Designing a nanobody against a fungal SnoaL-like protein

A site that mixes aromatic and aliphatic side chains with charged and hydrogen-bonding groups poses a double problem: a binder has to cover the greasy surface without leaving polar atoms stranded. That is the chemistry here, in a SnoaL-like domain-containing protein from Hypocreomycetidae.

The target sequence is: MSFKETIENTATGWISDLESRSLDIVVSKWTDDIHYAVHPDDAGVYPMTREQFRTNDRTATIFQNLKLFKIRVNEIYSDAEKRTVTMVCTSNGELEVGPYRTDCLFVLTMTEDGKKIVKLTEWLDTHSRQ

The starting nanobody is: QVQLQESGGGLVQAGGSLRLSCAASGSIDDIAFMGWYRQAPGKQRELLASILNDGRTLYADSVKDRFTISRDNAKNTVYLQINSLKPEDTAVYYCNSFKIVSAILVESYWGQGTQVTVSS

Predicted complex (target, then binder):
Amino acid sequence: MSFKETIENTATGWISDLESRSLDIVVSKWTDDIHYAVHPDDAGVYPMTREQFRTNDRTATIFQNLKLFKIRVNEIYSDAEKRTVTMVCTSNGELEVGPYRTDCLFVLTMTEDGKKIVKLTEWLDTHSRQ
Amino acid sequence: QVQLQESGGGLVQAGGSLRLSCAASGSIDDIAFMGWYRQAPGKQRELLASILNDGRTLYADSVKDRFTISRDNAKNTVYLQINSLKPEDTAVYYCNSFKIVSAILVESYWGQGTQVTVSS
């Protein structure tokens, strides 16, 4: 398996981890000192380390609101030299109050072996949630 | 941070009507849903109605003939018209909103509630 294939598998594996809606699974590929950020950051809470994300009160309650959650990877781009994978995605979720859809983009930077994530940034199109 | 403030509750005779209001303030540009719940003493909180950003509405079967949700976007306010009230409708009525804060993270916000008491 090429290094490029390795980092792409780590990235798509993390998409599968997201669909589990399990906090421990979602962070399982993260390094302890990951730089995790979401844009927009209106609340000013990013970046976070893995433990900051795991213990954030907002994170713990949010997974409990979803009945269904799926992410479609529409496009994937990777740069083996920079150890970076970009994924253009559409997420679909179902809450008790109704369904939503979000267009989003993830940029992941990997460890030297390509098997863990050291930087993860997420951009949301907040107007596409319906 | 989203702040929700309910109003319009009170004491009303059976068969009467009330219009509940929920004013939203704060970081509200990206709220995906607003809705109404109620909770009577000793009972679980129940969803009554919700309204999506595109204007679609959802109702619980138990109230769909009597309750109407609507929104005034200029005032960032959602209303619940509650008609033909029965003593069984006595509860605290809560406004709720949901904000999508990441691909997987959904935050919910709640008001403090407004009491509706229906007397016979």

Numbering runs sequentially along each chain and follows no antibody scheme. All structures and effects here come from a structural model, so they are plausible predictions that have not been measured. Each design is made from the template, the best design so far, and compared with it.

The first swap is N53D in the binder's CDR2, where the asparagine rests against target Q130. Predicted affinity is about the same, and the template stays. The aspartate forms a salt bridge with target R129, perhaps offset by small contact losses in CDR3.

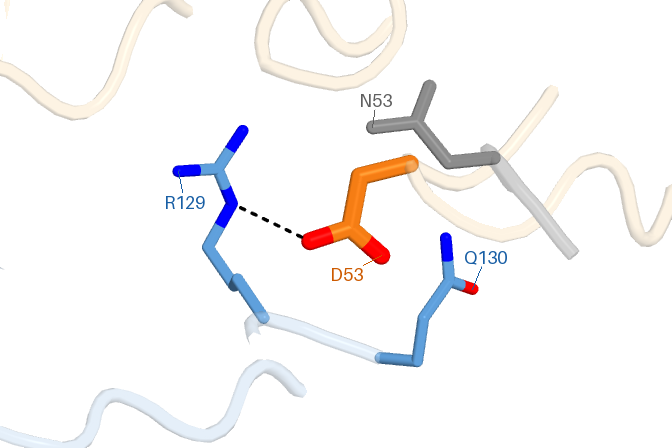
The N53D swap beside target R129 and Q130, with the old side chain gray, the new one orange and target residues blue. Here and below, any dashes link polar atoms that lie close in one sampled model; only those that persist from model to model count as bonds in the text.

Next, F33I comes with S102K. In CDR1, F33 lies across target L95 and the stretch from V97 to Y100, while S102 in CDR3 touches target V38. Computed binding goes down sharply, and both swaps are dropped. There is no reliable bound structure to inspect, so the lost ring, the added lysine or both could be responsible.

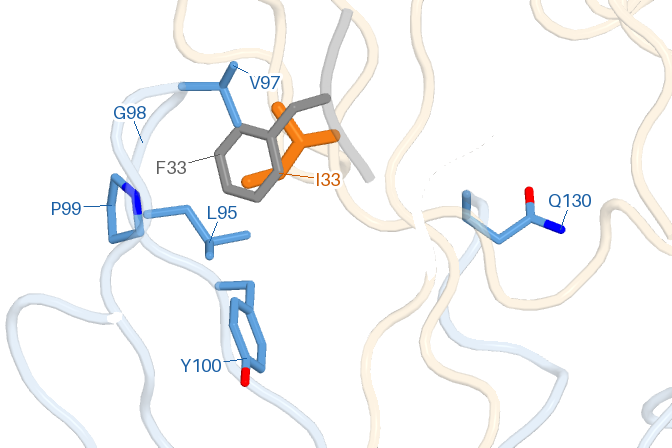
The F33I swap with target L95, V97, G98, P99 and Y100.

S102H changes only the serine beside target V38. This design scores below the template and is set aside. The histidine still touches V38 and hydrogen-bonds to target Y36 and Y46, so the contacts alone do not explain the loss. A ring may simply be awkward in this space.

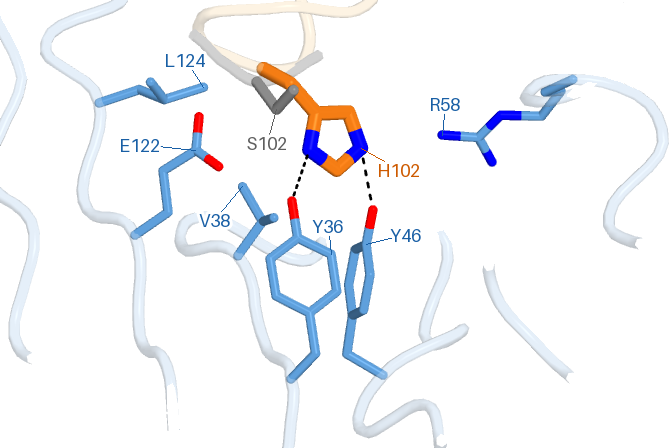
The S102H swap among target Y36, V38, Y46 and E122.

A103V and I104M alter neighbors in CDR3. A103 touches target F106 and makes a backbone hydrogen bond to E122, and I104 sits against target L18 and F69. The pair outperforms the template in silico and is carried forward. V103 keeps the backbone bond and contacts target F69, S91, C104, F106 and E122. M104 reaches a largely aromatic cluster of target W14, L18, W30, Y36 and F53, and binder S102 gains hydrogen bonds to target Y36 and E122. Better filling of a hydrophobic pocket is the likely reason, though neither swap can claim it alone.

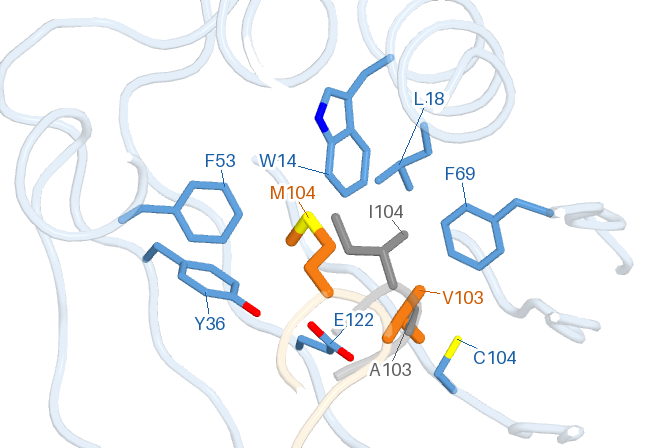
The I104M and A103V swaps with target W14, L18, Y36, F53, F69, C104 and E122.

E107D shortens the CDR3 glutamate that lies against target R58 and forms a salt bridge with it. The swap is predicted to be harmless but brings no gain, and it is not kept. Aspartate makes the same contacts, suggesting that either length can present the charge.

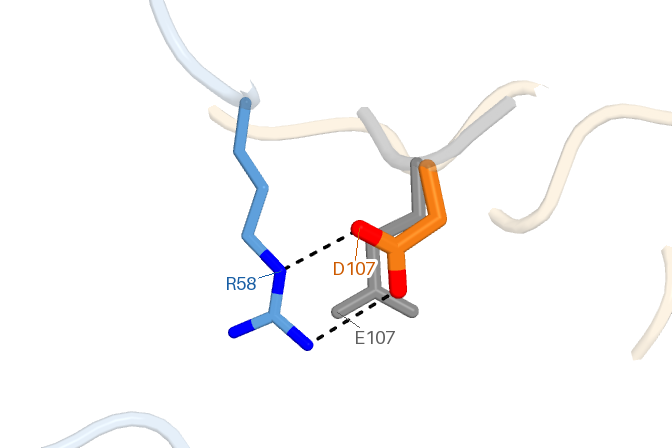
The E107D swap next to target R58.

Another design combines L52T, S102R and M104I. In the template, L52 touches target P99, S102 bonds to target Y36 and E122, and M104 occupies the aromatic cluster. Predicted affinity is far lower, so the template stands. The nanobody shifts, T52 has no stable partner, R102 trades the serine's bonds for one to target Y46, and I104 meets target L18, I62, F63 and F69. Disruption of the CDR3 fit seems likely, but the swaps cannot be separated here.

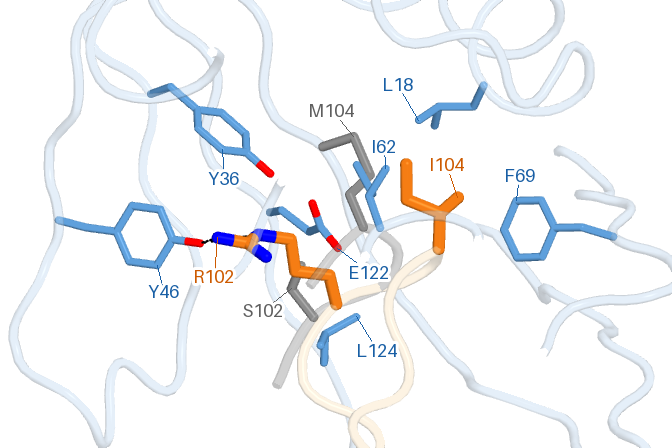
The M104I and S102R swaps with target L18, Y36, Y46, I62, F69 and E122.

F33Q, L58R and V106Y are then made together. F33 covers target V97 through Y100, binder L58 only grazes target V97 and G98, and V106 touches target T61 and I62 while sharing a backbone hydrogen bond with target R58. The design underperforms in silico and is discarded. The binder's new arginine pairs with target E94, and Y106 bonds to target N65, but Q33 retains only V97 and S102 loses its bond to target E122. Those losses may outweigh the new polar contacts.

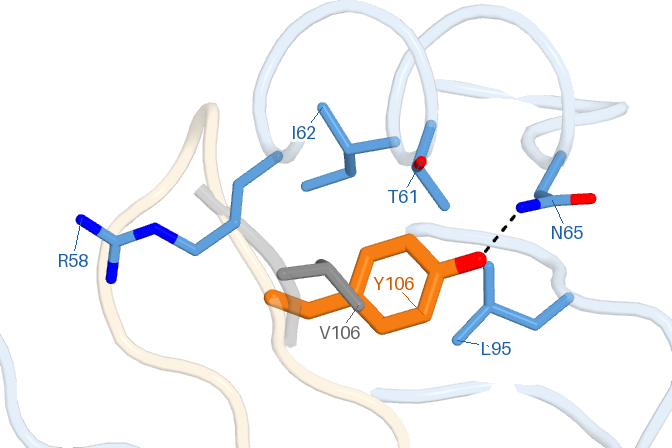
The V106Y swap with target R58, T61, I62, N65 and L95.

The next combination is L52S, L105I and V106M. L52 rests on target P99, L105 on target Y36, M48, F53, R58 and T59, and V106 on the target's helical T61 and I62. Computed binding goes up, and this becomes the template. S52 makes no lasting contact, I105 touches target Y36, V45 and R58, and M106 spans target I62 and L95. Binder R56 also gains a hydrogen bond to the backbone of target P99. The methionine's reach or that new bond may help, but other contacts are lost and no single cause is isolated.

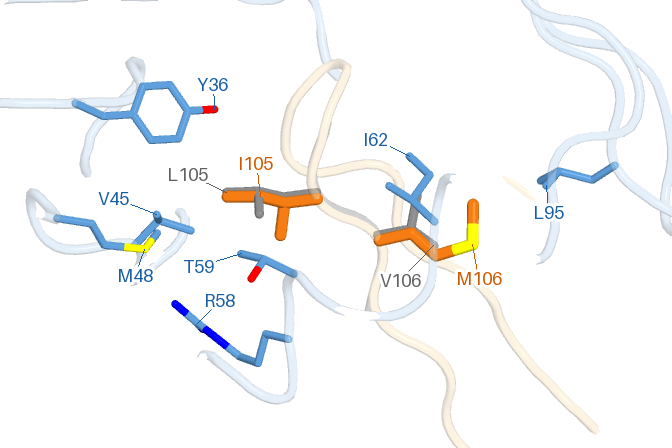
The L105I and V106M swaps with target Y36, V45, M48, R58, I62 and L95.

E107D is tried on this template too, where the glutamate still pairs with target R58. Computed binding holds about level, and glutamate stays. The salt bridge again survives the shortening, which probably explains the indifference.

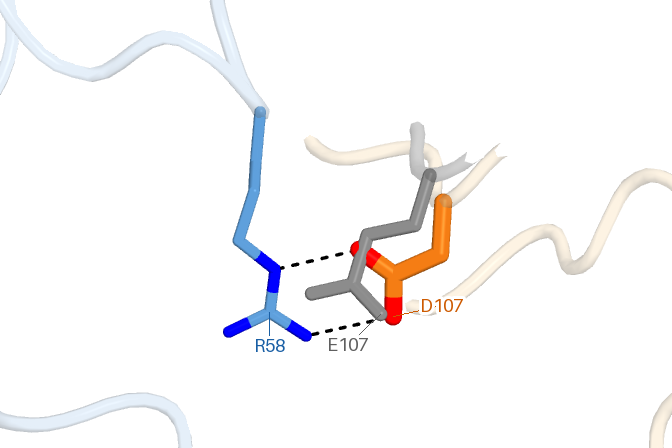
The E107D swap and target R58.

S102R, by itself, replaces the serine bonded to target Y36 and E122. It is predicted to be very harmful and is rejected. Arginine contacts target Y36, V38, Y46 and F53 and bonds to Y46, but both of the serine's hydrogen bonds are gone. Taken with the histidine result, this suggests a space suited to a small polar group, even with an acid nearby that might seem to invite a positive charge.

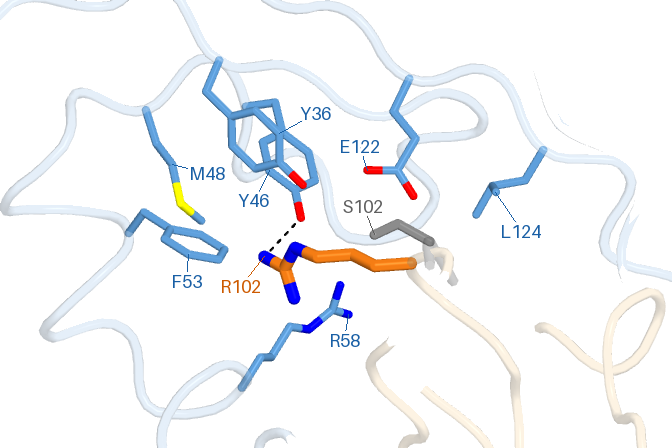
The S102R swap among target Y36, Y46, F53 and E122.

D29W puts a large ring in place of a CDR1 aspartate that has no consistent target contact. The design scores about even with the template and is not adopted. Tryptophan lies against target H127 and hydrogen-bonds to it, but this contact may be too peripheral to matter.

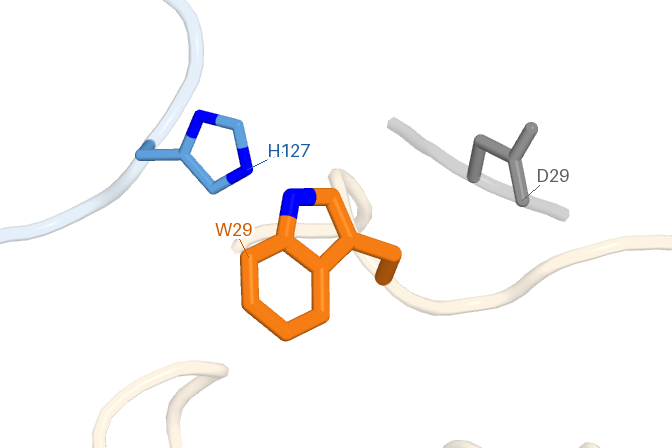
The D29W swap near target H127.

N53Q, V101N and V103W come as a set. N53 now has no regular partner, V101 touches target V45, and V103 sits against target C104 and F106 with its backbone bonded to E122. The design scores far below the template, and none of the swaps is kept. Q53 bonds to the backbone of target T126, N101 to target Y36 and E122, and W103 makes broad hydrophobic contact. However, the nanobody moves, S102 loses target Y36 and V38, and M104 loses target W14. The tryptophan may crowd its neighbors, or the asparagine may compete for the serine's partners.

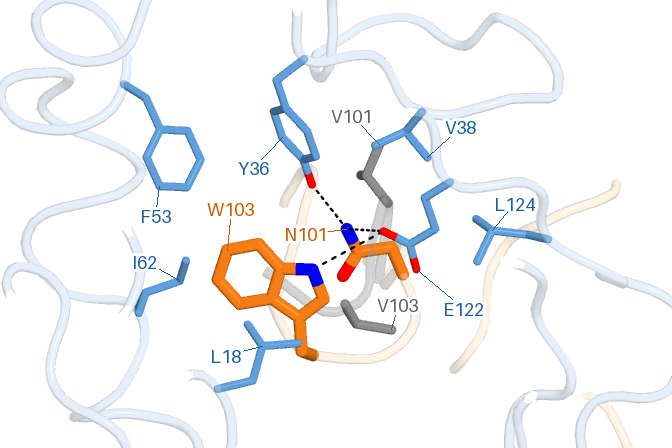
The V103W and V101N swaps with target L18, Y36, F53, I62, E122 and L124.

M104V trims the side chain that now contacts target W14, L18, W30, Y36, F53 and F63. Predicted affinity is lower, so methionine remains. Valine reaches only F53 and F63, and binder S102 loses its bond to target E122. A short, branched residue apparently cannot fill the cluster as flexible methionine does.

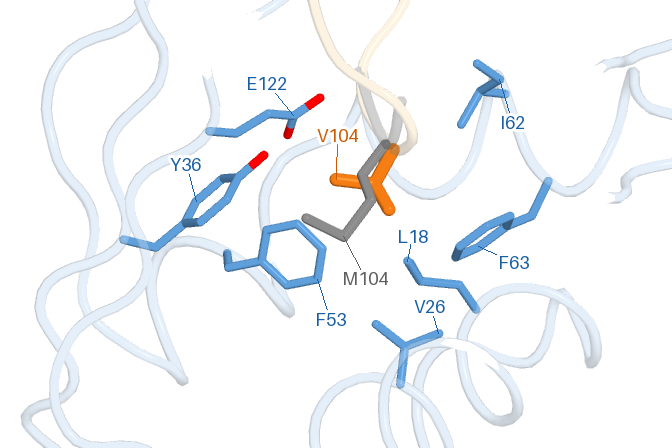
The M104V swap with target L18, Y36, F53, F63 and E122.

F98I replaces a ring at the base of CDR3 that leans on target V97. The swap is predicted to be helpful and joins the template. Isoleucine touches the same residue, so the contacts leave the gain unexplained, although a smaller aliphatic group may fit more comfortably.

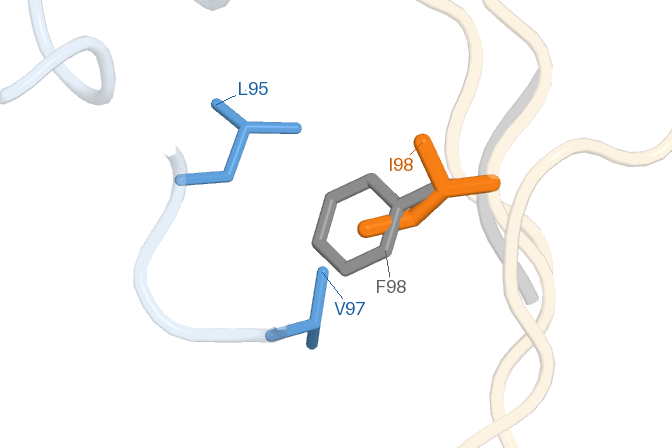
The F98I swap beside target L95 and V97.

I98V removes one carbon from that isoleucine on target V97. Predicted affinity is essentially unchanged, and isoleucine is retained. Valine only brushes target L95 and V97, which suggests that shedding the ring matters more than close packing here.

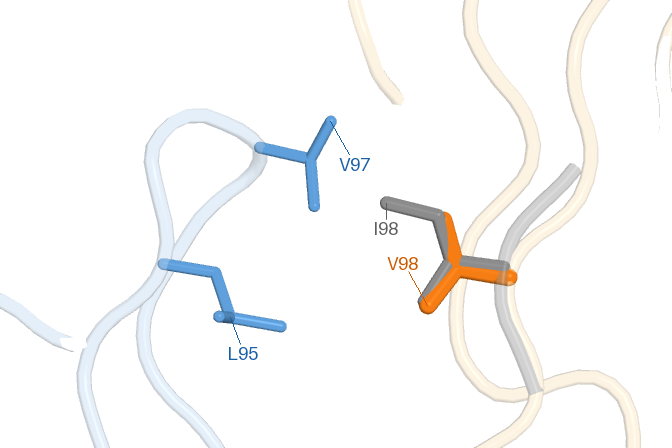
The I98V swap beside target L95 and V97.

The best design overall carries L52S, F98I, A103V, I104M, L105I and V106M. It scores far above the starting nanobody in silico, and its interface is modelled with confidence.

Its sequence is: QVQLQESGGGLVQAGGSLRLSCAASGSIDDIAFMGWYRQAPGKQRELLASISNDGRTLYADSVKDRFTISRDNAKNTVYLQINSLKPEDTAVYYCNSIKIVSVMIMESYWGQGTQVTVSS

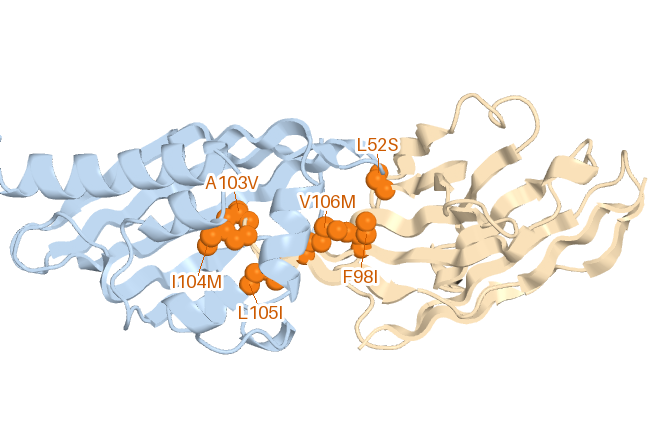
The final complex, with the target pale blue, the binder pale orange and side chains that differ from the start as orange spheres.

Against this target, the predictions favor a mostly hydrophobic CDR3 with a small polar residue set within it. Binder position 102 suits serine, bonded to target Y36 and E122, and 104 suits a long, flexible methionine in the aromatic cluster. Position 98 prefers isoleucine or valine to phenylalanine. Valine at 103, isoleucine at 105 and methionine at 106 complete the packing, although their support comes from combined swaps. Either acid at 107 pairs with target R58. Outside CDR3, binder F33, L47, S50 and R56 hold the target stretch from E96 to Y100, and F33 looks worth keeping, though it is only ever replaced alongside other swaps.

The predictions argue against bulky or basic residues at 102, short branched ones at 104 and, less certainly, tryptophan at 103. They give little reward for extra contacts from positions 29 and 53, and they disfavor new contacts that come at the cost of the fit around binder S102 and M104.